# Swapping residues in an antibody Fv against a Chitinophagaceae response regulatory protein

The starting design was an antibody Fv modelled on a largely helical face of a response regulatory domain-containing protein from Chitinophagaceae.

Target: MVTPDKIRKKILLAEDDPDDRGFFFQFLNNRADLVLLPPVENGEEVFEYLAKAHNGTFPDLIILDQNMPKCNGLQTLTILKNNIQYKKIPVFMYSTYTDDYLVKKSMQLGARSVLEKPFSPEGYHKMINEMLELI

Starting design: VH: QVQLVESGGGVVQPGRSLRLSCAASGFNVKDYMMHWVRQAPGKGLEWVALILVVEDQKYYADSVKGRFTISRDNSKNTVYLQVNTLRAEDTALYYCARLPLGFGVPNEDDDDYWGQGTLVTVSS VL: QSVLTQPPSVSAAPGQMVTISCSGSSSNSGLLGLSWYQHLPGTAPKLLIYDVSKRASGIPDRFSGSKSGTSVTLGITGLQTGDEADYYCGTLLVDTLTWVFGGGTKLTVL

Modelled complex:
């Protein structure tokens, strides 16, 4: 099933691990309902991206890994949700391990949800479909 | 123009309570993280409390945790600090402030806003 | 003892340059969003620099901020007698969602 470009969802991934960035792109790049924006590697780069974004490149949702240098996922989430310009952007945390602390803190700070990093192409599609249902 | 005006300070005995108010104009307090900061005589600035935009979550310095409560009333555009069980070391000039959070762009300019402060003196 | 460490004082002559350091004790992402404040006697504090290196509105370019490792530096060139004040660094500690100020640095212009 193919969706037209005008309803495609633009996704910004923040992830410092090149293998995880690679899997994300490799498994989702053929989705006609998505635009995978150029990924960034930490929270500072998220803010740099947002400062330059316009209608064609502004994300419909942001996915944050927790473990990133310079500005980690929770720090990034805190800043996004307490900034009048950015607080409306849906933000998802994803992590290899979704312990109770990460889930509780992320939801308190305004994350839309916290999800486990998938191990398979089918897992990536399931994860994204869950995110799309929540925006 | 943005303005913050604190009130409610005074001279009180140890163990008593006060409610400090911070009336804001020129912006809506519901849209920004708001702070209380104090300066005791002869000492530096000490952060006291903040209230987040998300769910009005509240955080405190260890020196006041359990005794002080920050809150806001969005209909009155006012931030409060309830200061309970006051001690001599709580004597200070109390400022209300809107401080930049980081890479965010503050409304209209890249600046902070402080009130002039309200003095709390705790003495017997 | 403060989480953010500043020298207690610095001094220089008018027209000269000074730097004031601010160091964190933590090795996490550190000092993202670190700000500098000038505090003149009898007034409220005033923001000089935010996000490490961005000048607040109306602040002249002789005030600057930079970062090296876990240390952030306020630079002031072309010192004027009116720059004599206390200077504080401040930041949000995101792990605890608490704010912190450094202990302050008294600048004397001789």

Numbering is sequential along each chain, and binder residues are marked heavy or light. Heavy L52 and L101 rested against target N82, which also hydrogen-bonded to the heavy V53 backbone. Heavy L101 covered target I79, heavy V54 met target K81 and L109, heavy F103 lay on target F47, and heavy V105 touched target Q85. Light L32 and L97 reached target E44 and T78, respectively.

All structures, and all verdicts on binding, were computed rather than measured.

## Round 1: heavy V to G at position 53 and G to L at position 104

This pair ranked far below the starting design, the first parent sequence. Heavy V53 had bonded to target N82, while heavy G104 had grazed target N83. The variant could not be placed reliably. Removing one glycine and adding another may have disturbed both loops.

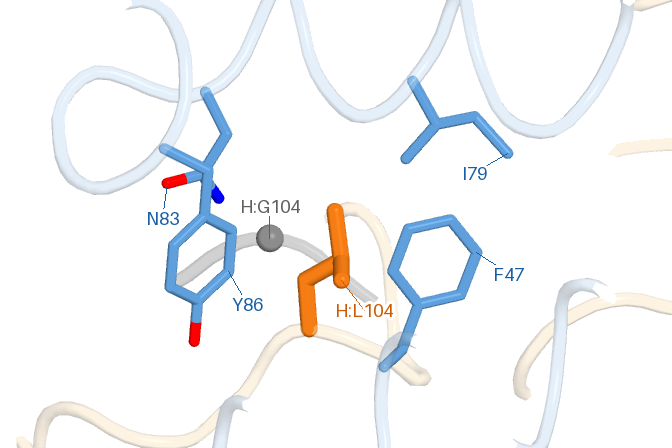
Heavy G to L at position 104 near target F47, I79, N83 and Y86, with the old residue gray, the new orange and the target blue. In every panel, a dashed line is a polar contact in that particular model; some don't hold up in repeat predictions, and the text doesn't count them.

## Round 2: light L to F at position 97

Phenylalanine ranked lower than the parent's leucine. It kept target T78 and added Q75, while the light V94 backbone bonded to target Q75 and heavy V53 settled against target N82. These gains did not explain the decline.

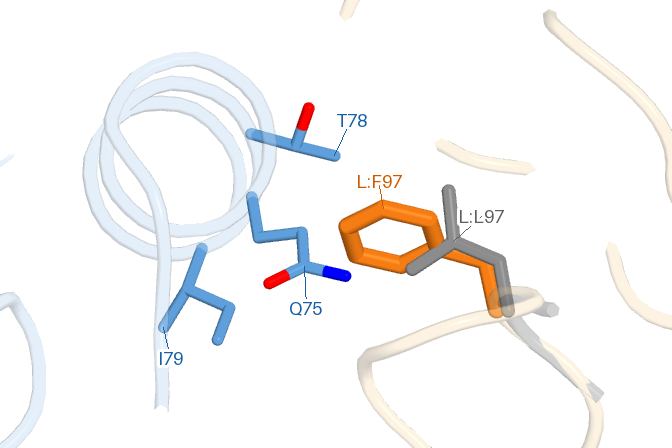
Light L to F at position 97 near target Q75, T78 and I79, with the old binder overlaid on the new pose.

## Round 3: light L to Y at position 97

The calculation strongly disfavored tyrosine. Leucine had rested on target T78, but now no dependable pose emerged. With both aromatics losing, this site seemed to prefer a smaller aliphatic side chain.

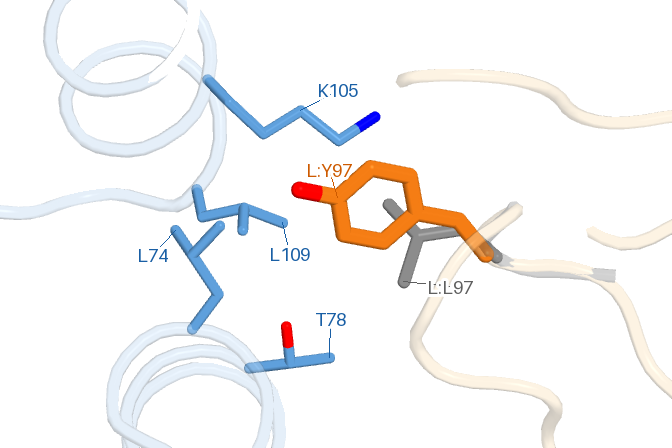
Light L to Y at position 97, overlaid on the earlier pose, near target L74, T78, K105 and L109.

## Round 4: heavy Y to L at position 59

Leucine here was expected to hurt. Heavy Y59 had no stable target contact, yet its replacement left the pose uncertain. The contacts offered no explanation.

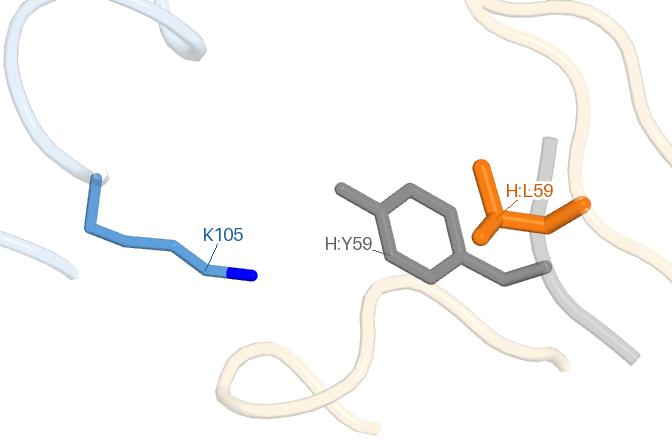
Heavy Y to L at position 59, with target K105.

## Round 5: heavy V to D at position 53 and F to R at position 103

The two charged replacements ranked much lower. Heavy V53 had bonded to target N82 and heavy F103 had covered target F47; the variant had no convincing placement. Either charge may have been costly to remove from water.

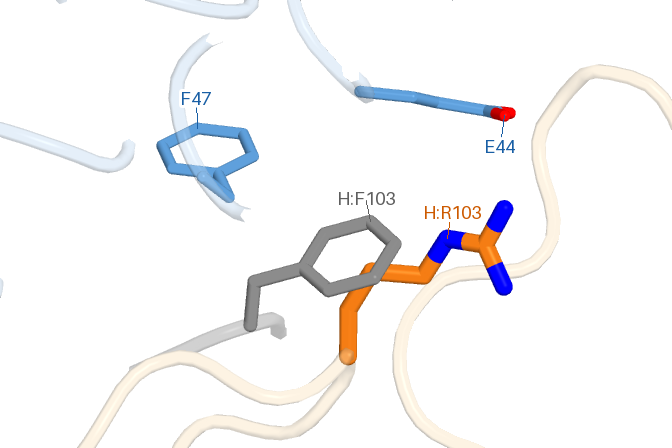
Heavy F to R at position 103 beside target E44 and F47.

## Round 6: heavy L to R at position 52

Arginine was expected to hurt considerably. Leucine had lain against target N82, and without it the complex could not be modelled reliably. A long, charged side chain probably fitted poorly so near target K81.

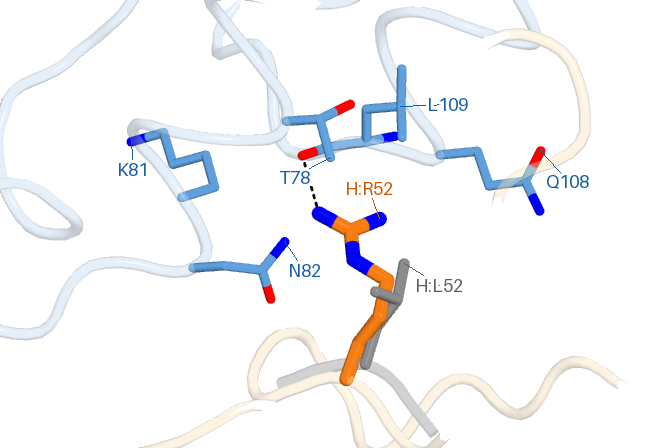
Heavy L to R at position 52 among target T78, K81, N82, Q108 and L109.

## Round 7: heavy F to G at position 103

Glycine ranked higher and entered the parent sequence. Where the ring had leaned on target F47, glycine only brushed F47 and I79. The pose shifted, bringing heavy V53 against target N82 and taking heavy V105 off target Q85. Shedding bulk may have let the loop settle more comfortably.

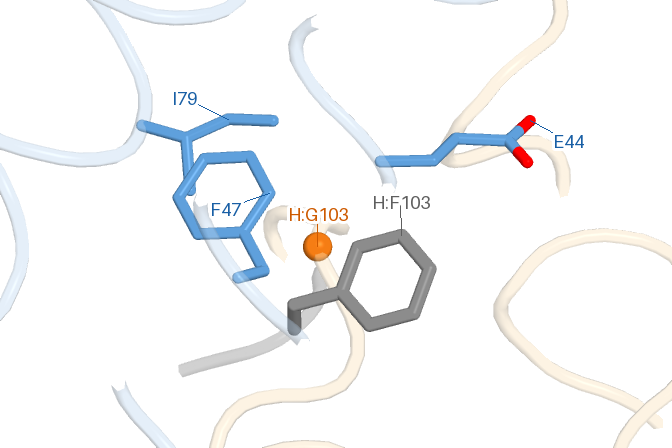
Heavy F to G at position 103 near target E44, F47 and I79.

## Round 8: heavy D to W at position 31 and Q to L at position 57

These swaps were heavily disfavored. In the parent, heavy D31 touched target I84 and formed a salt bridge with target K87, while heavy Q57 hydrogen-bonded to the target Q108 backbone. No trustworthy pose remained, perhaps because the replacements could not reproduce those polar links.

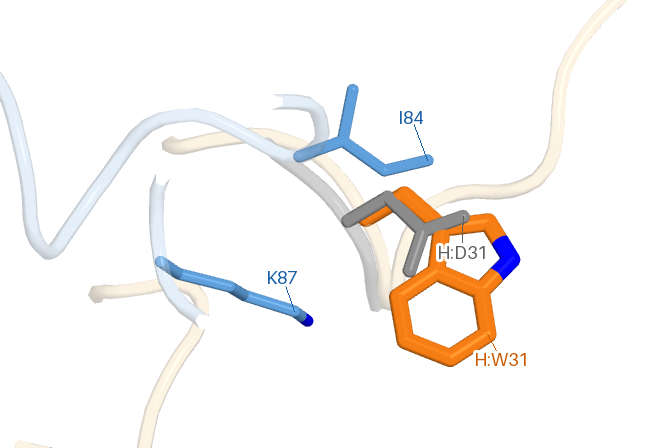
Heavy D to W at position 31, overlaid on the earlier pose, near target I84 and K87.

## Round 9: heavy Q to D at position 57

Aspartate ranked far lower. It traded the bond to the target Q108 backbone for a salt bridge with target K105, and light L32 left target C71. Like leucine, aspartate lacks a side-chain hydrogen-bond donor, which may have mattered in this pose.

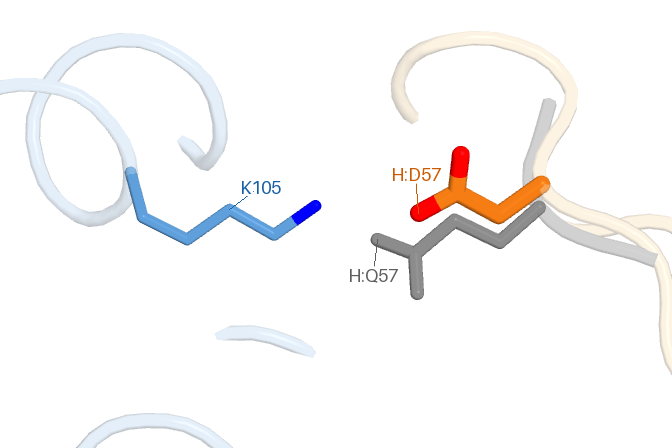
Heavy Q to D at position 57 near target K105, with the old binder overlaid on the new pose.

## Round 10: heavy G to S at position 102 and light D to R at position 95

Together these were expected to hurt badly. Heavy G102 had skimmed target I79, and light D95 target Y101 and K105; afterward the placement was uncertain. Serine may have crowded the loop, or arginine may have repelled target K105.

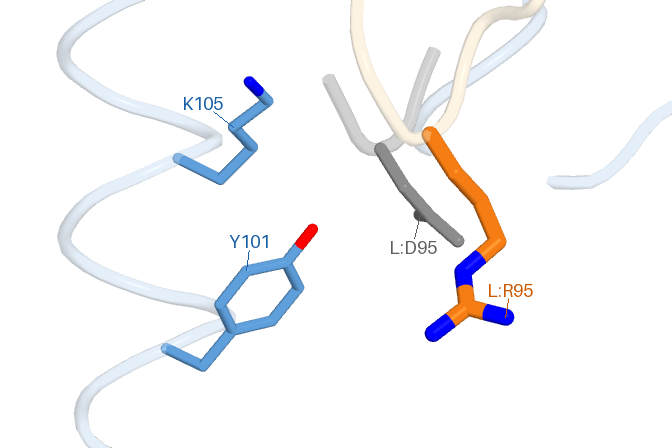
Light D to R at position 95 beside target Y101 and K105.

## Round 11: heavy E to R at position 108 and light L to A at position 32

The ranking barely moved, and neither swap was kept. Heavy 108 lost its faint contact with target N83, I84 and Q85. Light A32 merely grazed target E44 and C71, where leucine had sat snugly. Both positions appeared tolerant, unless the effects cancelled.

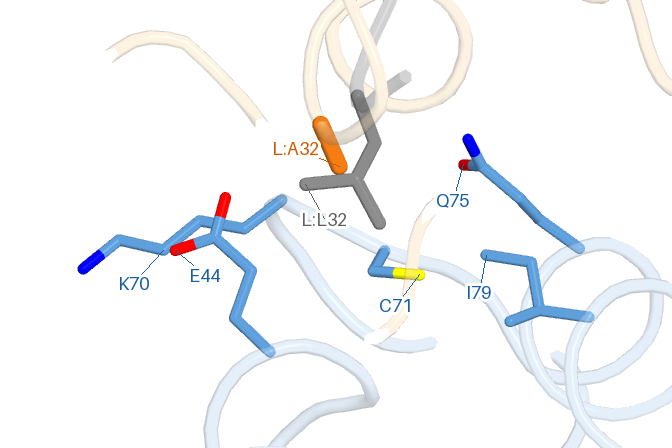
Light L to A at position 32 near target E44, K70, C71, Q75 and I79.

## Round 12: heavy M to V at position 33 and D to E at position 109

The calculation favored this pair, and both joined the parent sequence. Valine touched target N82 as methionine had, while heavy 109 still lacked a lasting contact. Heavy V54 gained target N82, heavy V105 regained target Q85, and light L32 reached target F47. Compact valine may have allowed closer seating, though neither swap was tested alone.

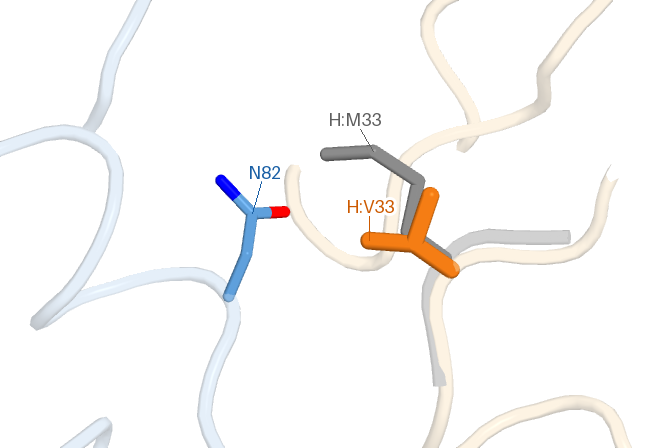
Heavy M to V at position 33 beside target N82.

## Round 13: heavy D to N at position 110

Asparagine ranked about level with the parent and was not retained. Neither residue held a steady target contact, so the charge seemed dispensable in this pose. Light L32 slipped off target F47.

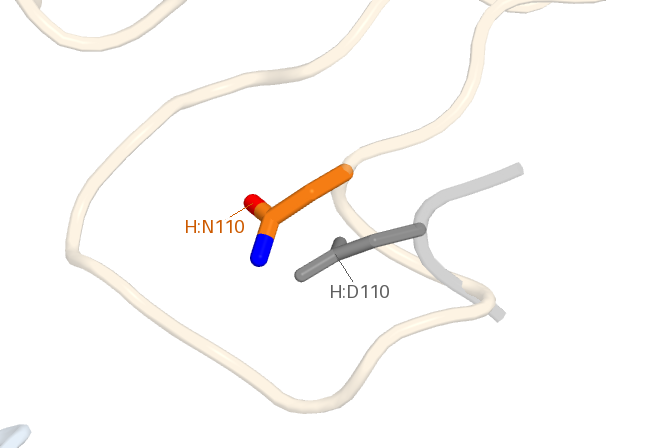
Heavy D to N at position 110, with no target residue close enough to draw.

## Round 14: heavy L to F at position 99 and light K to R at position 54

This combination was expected to help and became the parent sequence. Unlike lysine, light R54 reached target A51, resting on it and hydrogen-bonding to its backbone, a role suited to arginine's broad, donor-rich tip. Heavy 99 had no stable target contact before or after, but could have contributed indirectly.

As the pose shifted, heavy D110 bonded to target Q85, and heavy Y32 replaced heavy D31 against target I84. Heavy V53 lost its packing against target N82, and heavy Q57 its bond to target Q108.

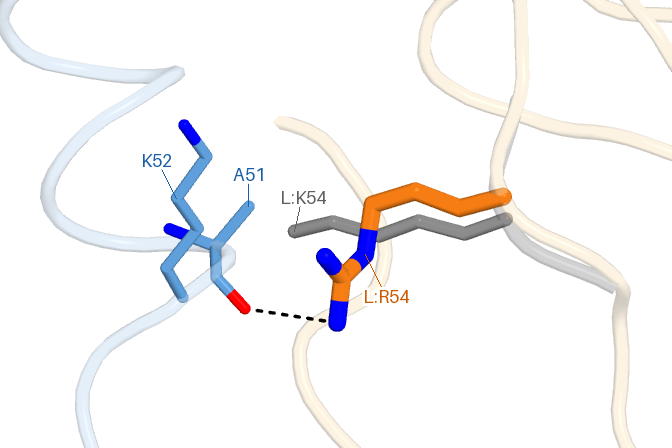
Light K to R at position 54 near target A51 and K52, with the old binder overlaid on the new pose.

## Round 15: heavy L to R at position 101

Arginine ranked far below the parent. Leucine had covered target I79, and the variant found no reliable pose. This greasy spot probably could not accommodate a buried charge.

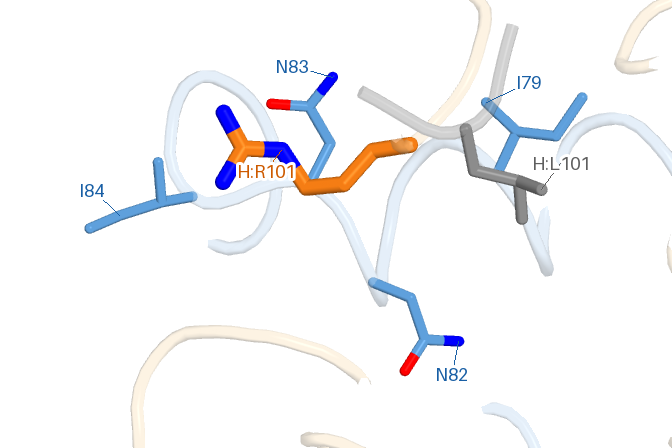
Heavy L to R at position 101 among target I79, N82, N83 and I84.

## Round 16: heavy G to S at position 103 and D to E at position 110

The calculation was roughly indifferent, so the parent sequence stood. Serine touched target F47 and moved glycine's backbone hydrogen bond from target Y86 to N83. Glutamate lay against target I84 and Q85 without aspartate's hydrogen bond. These modest swaps apparently exchanged comparable interactions.

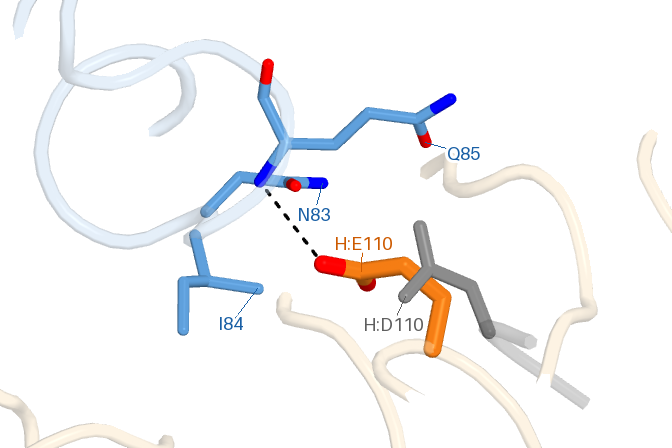
Heavy D to E at position 110 near target N83, I84 and Q85.

## Round 17: heavy L to F at position 52 and P to S at position 106

This pair was strongly disfavored. Phenylalanine kept target N82 and added T78, while serine lost proline's slight contact with target Q85. Heavy E109 replaced heavy D110 in packing against target Q85, and heavy L101 left target I79. The larger ring or a loosened loop may have unseated that hydrophobic contact.

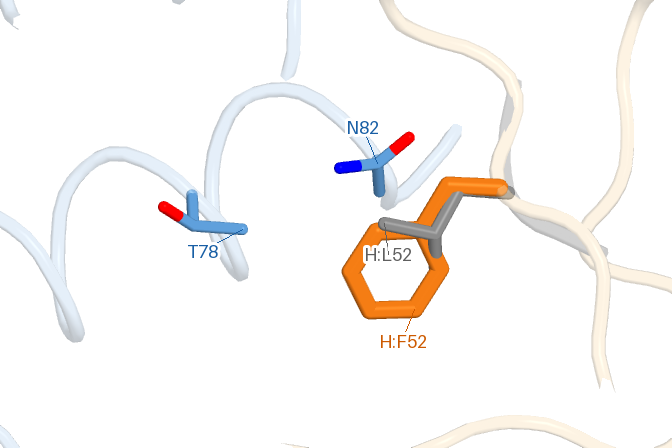
Heavy L to F at position 52 beside target T78 and N82.

## The resulting design and what this target wants

The best design came from round 14 and ranked far above the start, with a confidently predicted interface. It carried heavy V33, F99, G103 and E109, plus light R54.

Final design: VH: QVQLVESGGGVVQPGRSLRLSCAASGFNVKDYVMHWVRQAPGKGLEWVALILVVEDQKYYADSVKGRFTISRDNSKNTVYLQVNTLRAEDTALYYCARFPLGGGVPNEEDDDYWGQGTLVTVSS VL: QSVLTQPPSVSAAPGQMVTISCSGSSSNSGLLGLSWYQHLPGTAPKLLIYDVSRRASGIPDRFSGSKSGTSVTLGITGLQTGDEADYYCGTLLVDTLTWVFGGGTKLTVL

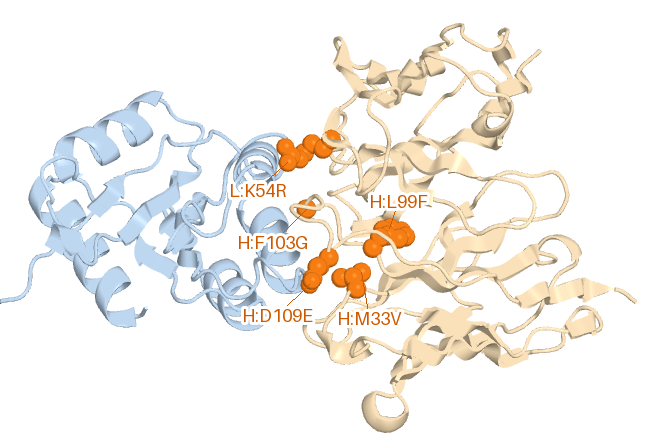
The final complex, with the target pale blue, the binder pale orange and the changed side chains as orange spheres.

The predictions favored aliphatic side chains around target N82 and I79: valines at heavy 33, 53 and 54, and leucines at heavy 52, heavy 101 and light 92. The backbones of heavy 53 and 54 supplied hydrogen bonds to target N82. Heavy 103 was best kept small.

Around that center, the favored design used polar side chains, with heavy N107 and D110 bonding to target Q85 and light R54 to target A51. Heavy Y32 covered target I84, and light V94 covered target C71 and Q75.

The predictions argued against arginine at heavy 52 or 101, aromatics at light 97, aspartate at heavy 57 and leucine at heavy 59. A comfortable fit appeared to matter more than extra contacts, since a new salt bridge or a wider-reaching ring could still rank lower.